Designing a nanobody against an Actinomycetes helix-turn-helix protein

The target is a helix-turn-helix protein from Actinomycetes: MVGGLARKTAPRDLARDPESWPDSAIDDVAARVVQAIARALALALEREKRSLRQVSTGSGVNRQAISDLLAGRCWPDIVTVARLEDFLAVPLYPRDGMRSTHQNRPSRSQGNPSQGTTK

The starting nanobody, numbered sequentially along its chain, is: QVQLQESGGGLVQPGGSLRLSCAASGFISELSVMSWVRQAPGEGREWVSSIMLVGGDTYYADSVKGRFTIARDNVKNTLYLLMDSLKSDDTAVYYCARRSIVSPRGAYTYWGQGTQVTVSS

In silico complex, binder last:
């Protein structure tokens, strides 16, 4: 094991409910940051209607790395996130996400929390 | 717009097997979670299984783990649920559903019409 990034537990597995990644409650602070990054990336891709292939080509980030980040399988390095931010021209590192919306979930802390979402 | 259509349900004896299919028309984003959700008569909906399209990870409810298998055929744009060792408790209408990975669990944007699975002796 070399360096501080050699973790065996993926970020999503530190969430209470891994199949809800990236929208599950997470106690681990580092995993919450990765979750915020993954969520921001997913929202950006949906808004822009971009495929992982398009993002990979434009950012220079390997498609598998983008996939792993979105799925919560890896601890992304800063270079990966920086290249994605540069290509997408949107913040991925939480800057405004520190307004405690995750801490007040289930999902909507401002005006319309969905406490009783039924299947 | 996406439309989901389930098929493959039917009547089967306990211990039997079925394969459910869910054909999707329209674009299914890589950022989708595709799920099987079932509803027995007079009961609420119960999540059964999911596949996260990005990365292909699969998840199962404890009640079906080891007996059911979720799979996707990307070429045919079809989701499958292989059900083995069926029990009477598995009797339900089975729905195929889609949500974005950024949506809360249970917040599916598209639902199929359902297919009936009946397990009786």
């Amino acid at each position: 094991m070399v360096g501080g990034l050699a973790r065996k537990t993926a970020p999503r597995d530190l969430a209470r409910d891994p199949e809800s990644w990236p929208d599950s409650a997470i106690d681990d602070v580092a995993a919450r940051v990765v979750q915020a990054i993954a969520r921001a990336l997913a929202l950006a891709l949906e808004r822009e209607k971009r495929s992982l292939r398009q993002v990979s080509t434009g950012s220079g980030v390997n498609r598998q790395a983008i996939s792993d980040l979105l799925a919560g399988r890896c601890w992304p390095d800063i270079v990966t996130v920086a290249r994605l931010e540069d290509f997408l021209a949107v913040p991925l590192y939480p800057r405004d996400g520190m307004r405690s919306t995750h801490q007040n979930r289930p999902s909507r802390s401002q005006g319309n929390p969905s406490q009783g979402t039924t299947k | 717009q996406v439309q989901l259509q389930e098929s493959g349900g039917g009547l089967v004896q306990p211990g039997g097997s079925l394969r459910l299919s869910c054909a999707a028309s329209g674009f299914i984003s890589e950022l989708s979670v595709m799920s099987w959700v079932r509803q027995a008569p007079g009961e609420g909906r119960e999540w059964v299984s999911s596949i996260m399209l990005v990365g292909g990870d699969t998840y199962y409810a404890d009640s079906v783990k080891g007996r059911f298998t979720i799979a996707r055929d990307n070429v045919k744009n079809t989701l499958y649920l292989l059900m083995d060792s069926l029990k009477s408790d598995d009797t339900a209408v089975y729905y195929c559903a889609r949500r974005s990975i950024v949506s809360p669990r249970g917040a599916y944007t598209y639902w199929g019409q359902g297919t009936q699975v009946t397990v009786s002796s």

All structures and binding effects described here are computed predictions, and none is a laboratory measurement.

Problem: With the starting nanobody as the template, what does Val102Thr in CDR3 do?

Solution: Little change in binding is expected, so the template stays. Valine rests against the target's helical residues Arg39, Ala42 and Leu43, and its backbone hydrogen bonds to Arg39. Threonine, similar in shape but with a hydroxyl replacing one methyl, loses Arg39 and keeps the other two. Those nonpolar contacts may be enough.

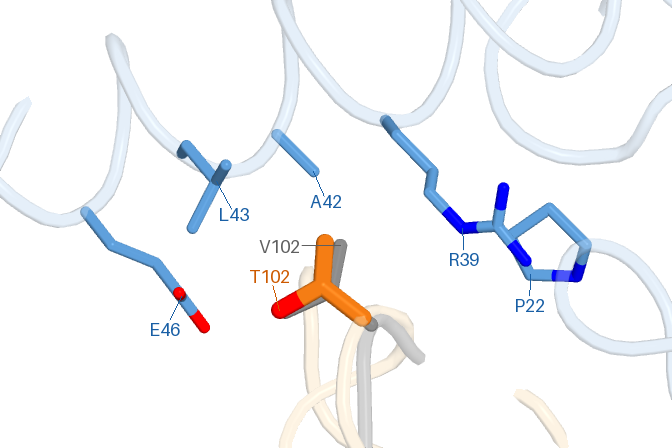
Val102Thr is shown with the old side chain in gray, the new one in orange, and target Pro22, Arg39, Ala42, Leu43 and Glu46 in blue. In every panel, a dashed line is a polar contact in that particular model; the text follows the consensus of the predictions, so the two can differ.

Problem: How does the mutant Arg105His, further along CDR3, compare with the template?

Solution: It is expected neither to help nor to hurt, and it is not kept. Arginine forms salt bridges with target Asp17 and Glu19, whereas the shorter, mostly neutral histidine only grazes target Asp23. The bridges seem to contribute little overall, perhaps because water competes well for these charges.

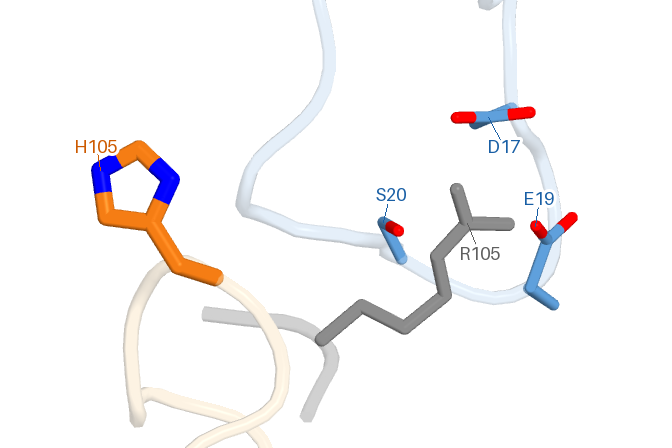
Arg105His is shown with target Asp17, Glu19 and Ser20.

Problem: What happens when Ser103Tyr puts an aromatic ring into CDR3?

Solution: The swap is expected to hurt, and serine stays. Serine makes only glancing contact with target Asp23, and tyrosine finds no lasting partner. Binder Arg99 also loses its hydrogen bond to the backbone of target Glu19, so the bulky ring may disturb the loop while offering nothing in return.

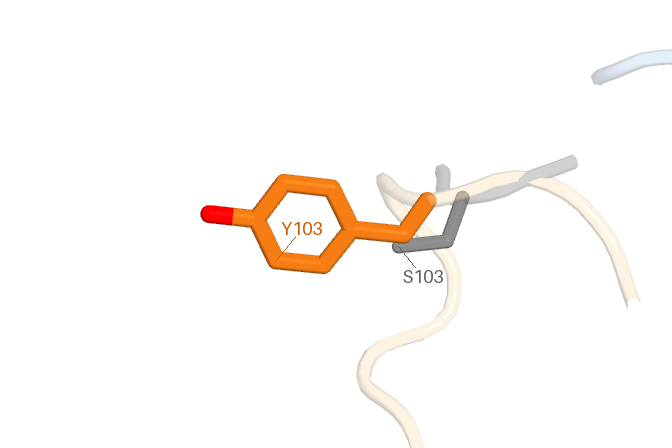
Ser103Tyr is shown with no target residue near enough to draw.

Problem: What is the effect of trimming a CDR3 side chain to one methyl with Val102Ala?

Solution: Predicted binding is about the same, and the template keeps valine. Like threonine, alanine gives up target Arg39 but still touches Ala42 and Leu43, while binder Arg105 gains contact with target Ser20. A small nonpolar group appears sufficient for this patch of helix.

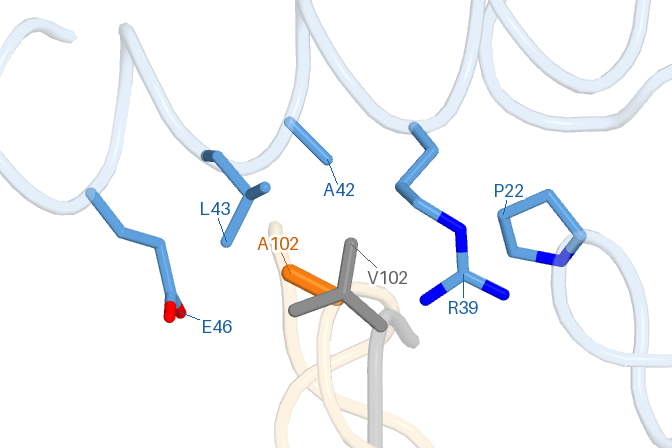
Val102Ala is shown with target Pro22, Arg39, Ala42, Leu43 and Glu46.

Problem: Arg99Asn trades a long, charged CDR3 side chain for a short amide. How does it fare?

Solution: This one is expected to hurt badly and is dropped. Arginine hydrogen bonds to the backbone of target Glu19, while asparagine holds nothing consistently. Binder Tyr59 also loses its contact with target Pro18, and binder Arg105 its salt bridge with Glu19. Arginine's reach probably helps seat this whole stretch of the target.

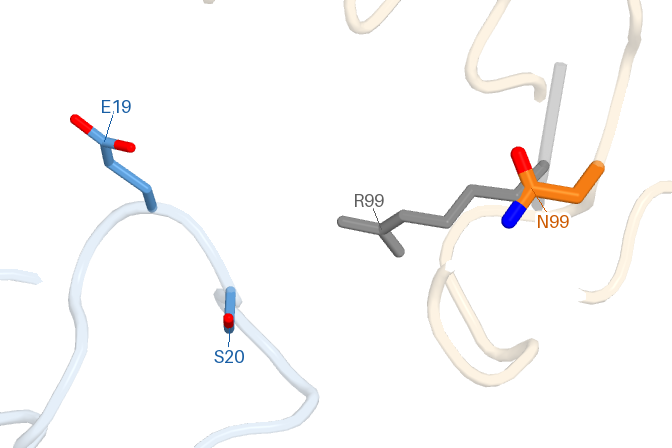
Arg99Asn is shown with target Glu19 and Ser20.

Problem: What follows when Val102Asp brings a negative charge into CDR3?

Solution: It is expected to hurt greatly, and valine remains. Where valine lies against target Arg39, Ala42 and Leu43, this mutant cannot be placed reliably on the target, so there are no new contacts to read. A likely cause is the cost of stripping water from a carboxylate beside nonpolar residues, even with an arginine nearby.

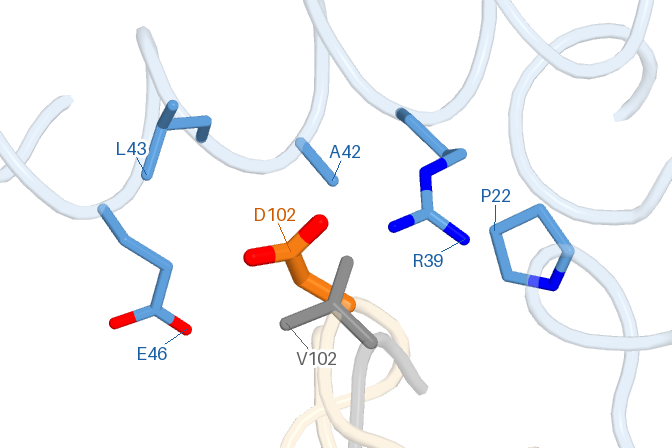
Val102Asp is shown with target Pro22, Arg39, Ala42, Leu43 and Glu46.

Problem: How does the design respond to Pro104Leu, which frees the CDR3 backbone from a proline ring?

Solution: No real difference is expected, and the template stands. Proline just brushes target Asp23, and leucine has no persistent partner. Binder Arg99 loses its hydrogen bond to target Glu19, and binder Arg105 its salt bridges to target Asp17 and Glu19. The contacts do not explain why this is tolerated, and they caution against blaming earlier setbacks on the Arg99 bond alone.

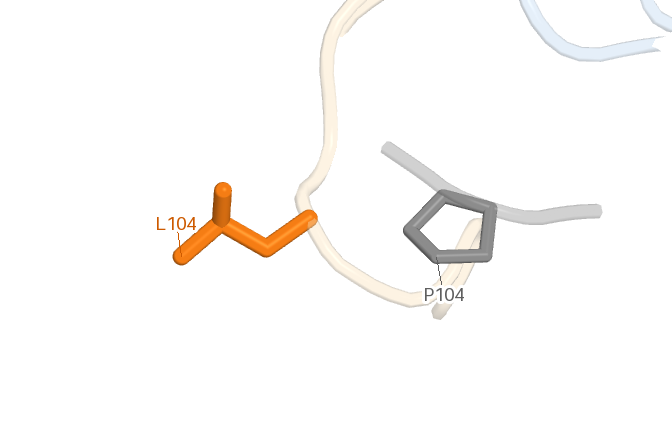
Pro104Leu is shown with the old binder laid onto the new pose and no target residue near enough to draw.

Problem: In CDR1, what does Glu30Leu do?

Solution: Leucine is expected to hurt, so glutamate stays. Both side chains touch target Leu52, but only glutamate forms a salt bridge with target Arg63. That pairing seems to matter, since the mutant falls behind despite a new hydrogen bond from binder Ser50 to target Glu19.

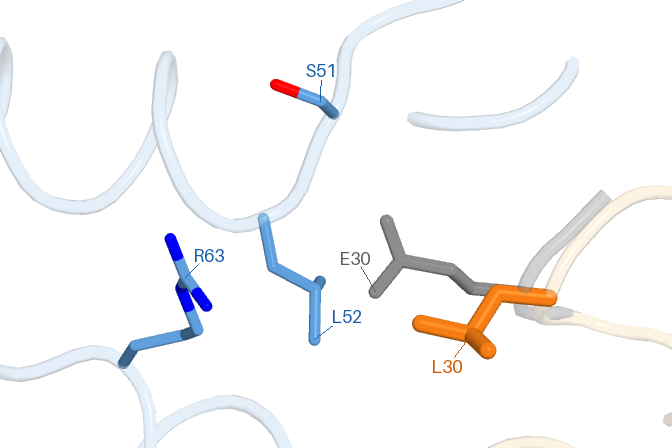
Glu30Leu is shown with target Ser51, Leu52 and Arg63.

Problem: In CDR2, what does Asp57Ser do?

Solution: Serine is expected to help, and this mutant becomes the template. Aspartate's salt bridges with target Arg12 and Arg73 give way to a hydrogen bond with Arg12, and binder Val54 loses contact with target Ser67. A neutral hydroxyl may be cheaper to draw out of water, but the contacts alone do not account for the gain.

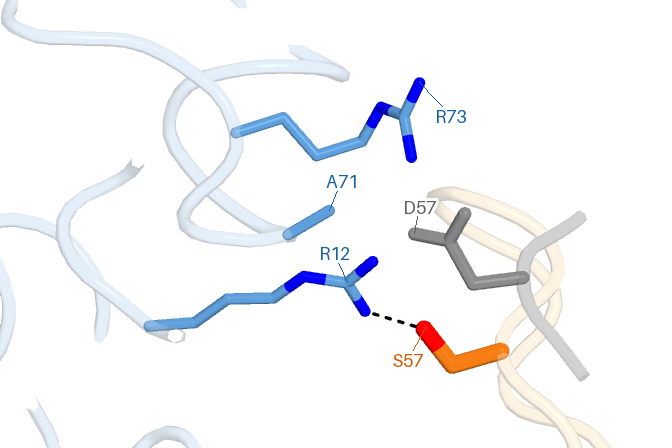
Asp57Ser is shown with target Arg12, Ala71 and Arg73.

Problem: On the template carrying Ser57, how does Val102Ser in CDR3 fare?

Solution: The swap is expected to hurt severely and is discarded. Serine keeps valine's contacts with target Ala42 and Leu43, loses Arg39 and adds a hydrogen bond to target Glu46. Binder Val54 meanwhile trades target Ala71 for Ser67. Since alanine and threonine are tolerated, albeit on the earlier template, the position seems to need at least a methyl group, which both serine and aspartate lack.

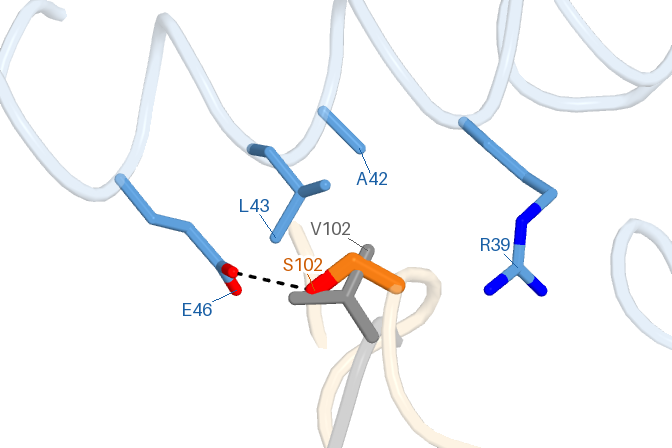
Val102Ser is shown with target Arg39, Ala42, Leu43 and Glu46.

Problem: What comes of exchanging one positive side chain for another with Arg98Lys, at the base of CDR3?

Solution: The exchange is expected to help, and Lys98 joins Ser57 in the template. Arginine forms a salt bridge with target Glu46, whereas lysine has no stable hold on the target. Elsewhere, binder Val54 regains target Ser67. The loops may settle more comfortably, though the contacts offer no clear explanation.

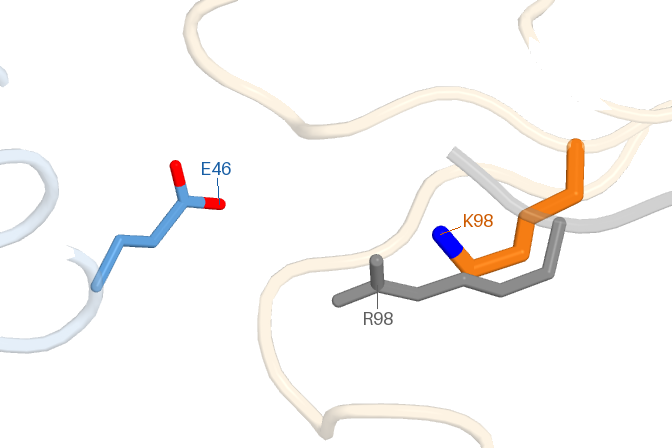
Arg98Lys is shown with target Glu46.

Problem: What does an added methyl do in the CDR2 mutant Ser57Thr?

Solution: The expected effect is neutral, so serine is retained. Its hydrogen bond to target Arg12 is replaced by only faint contact between threonine and target Arg12 and Arg73. That bond therefore looks dispensable.

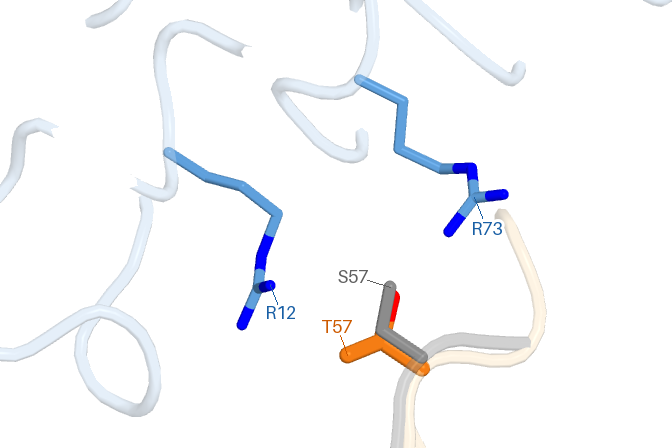
Ser57Thr is shown with target Arg12 and Arg73.

Problem: Met52His replaces a flexible, nonpolar CDR2 side chain with a polar ring. What is the result?

Solution: Histidine is expected to help, and it enters the template alongside Ser57 and Lys98. Methionine leans on target Trp21 and Ala71. Histidine instead lies against target Glu19 and hydrogen bonds to its backbone. The ring can supply both a flat surface and a directed bond, which plausibly suits this polar part of the target.

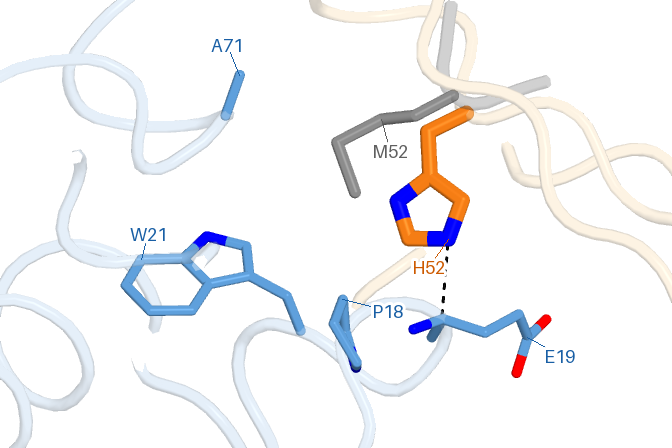
Met52His is shown with target Pro18, Glu19, Trp21 and Ala71.

Problem: What does the same ring do in CDR3, as Ile101His?

Solution: Here it is expected to hurt, and isoleucine stays. Isoleucine touches target Pro22 and Ala42. Histidine keeps Pro22, loses Ala42 and hydrogen bonds to the backbone of target Leu70. Binder Glu30 gains a bond to the backbone of target Leu52, while binder Tyr59 loses one to that of target Pro18. The new bonds apparently cannot replace a good hydrophobic fit.

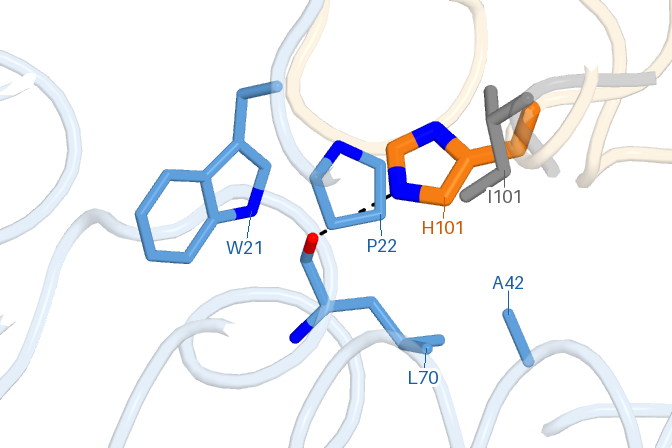
Ile101His is shown with target Trp21, Pro22, Ala42 and Leu70.

Problem: With His52 and Lys98 in the template, what happens when Ser57Asp restores the original CDR2 residue?

Solution: Binding is expected to stay roughly level, and the template keeps serine. Aspartate replaces the hydrogen bond to target Arg12 with salt bridges to Arg12 and Arg73, while binder Tyr59 loses its bond to the backbone of target Pro18. Serine's earlier advantage does not reappear, so it may depend on the surrounding residues.

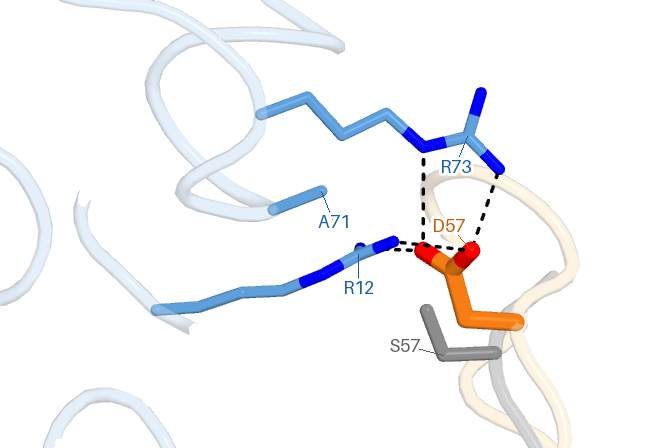
Ser57Asp is shown with target Arg12, Ala71 and Arg73.

Problem: How does Ser100Lys, which adds a long positive side chain to CDR3, compare?

Solution: It is expected to make little difference and is not adopted. Serine hydrogen bonds to target Glu46, whereas lysine lies against it without forming a salt bridge. The nanobody shifts on the target: its Val102 gains target Pro22 but loses Ala42 and the backbone bond to Arg39, and its Tyr59 loses the bond to target Pro18. A nearby opposite charge does not guarantee a pairing.

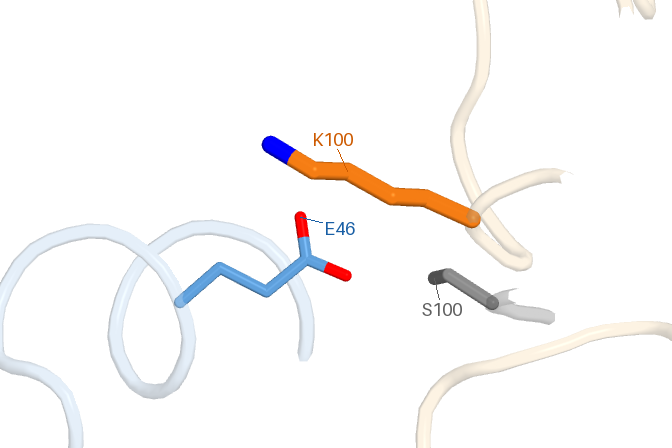
Ser100Lys is shown with target Glu46.

The best design carries Met52His, Asp57Ser and Arg98Lys, which together are expected to help greatly relative to the start, and its interface is predicted with confidence. Its sequence is: QVQLQESGGGLVQPGGSLRLSCAASGFISELSVMSWVRQAPGEGREWVSSIHLVGGSTYYADSVKGRFTIARDNVKNTLYLLMDSLKSDDTAVYYCAKRSIVSPRGAYTYWGQGTQVTVSS

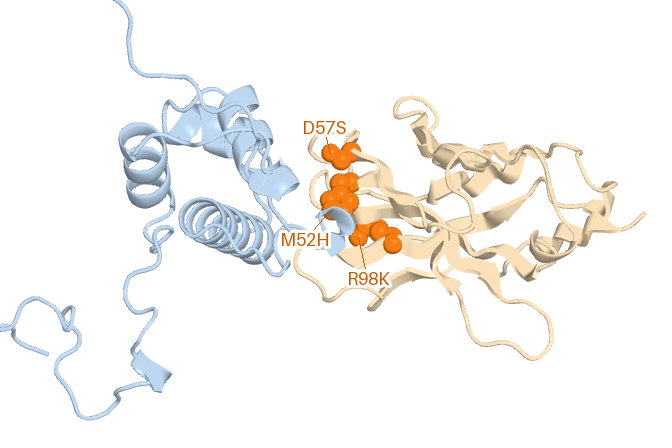
The final complex is shown with the target in pale blue, the binder in pale orange and the side chains that differ from the start as orange spheres.

The predictions favor a binder that surrounds target Glu19. In the final model, binder Trp47, Ser50, His52, Tyr59, Arg99 and Arg105 all meet that residue. The mutants support a hydrogen-bonding ring at 52 and a long arginine at 99, while 105 also accepts histidine. Against target Pro22, Ala42 and Leu43, the preference is for nonpolar side chains, with isoleucine at binder position 101 and valine, alanine or threonine at 102. Binder Leu31 and Val54 add hydrophobic contact around target Leu70, although no swap tests them.

Charge pairs are favored selectively. Binder Glu30 appears worth keeping opposite target Arg63, yet position 98 does better with lysine than with an arginine bridged to target Glu46, and position 57 accepts serine, threonine or aspartate in the later templates. The choices predicted to hurt, and so best avoided in the binder, are leucine at 30, histidine at 101, tyrosine at 103 and, most of all, asparagine at 99 and serine or aspartate at 102.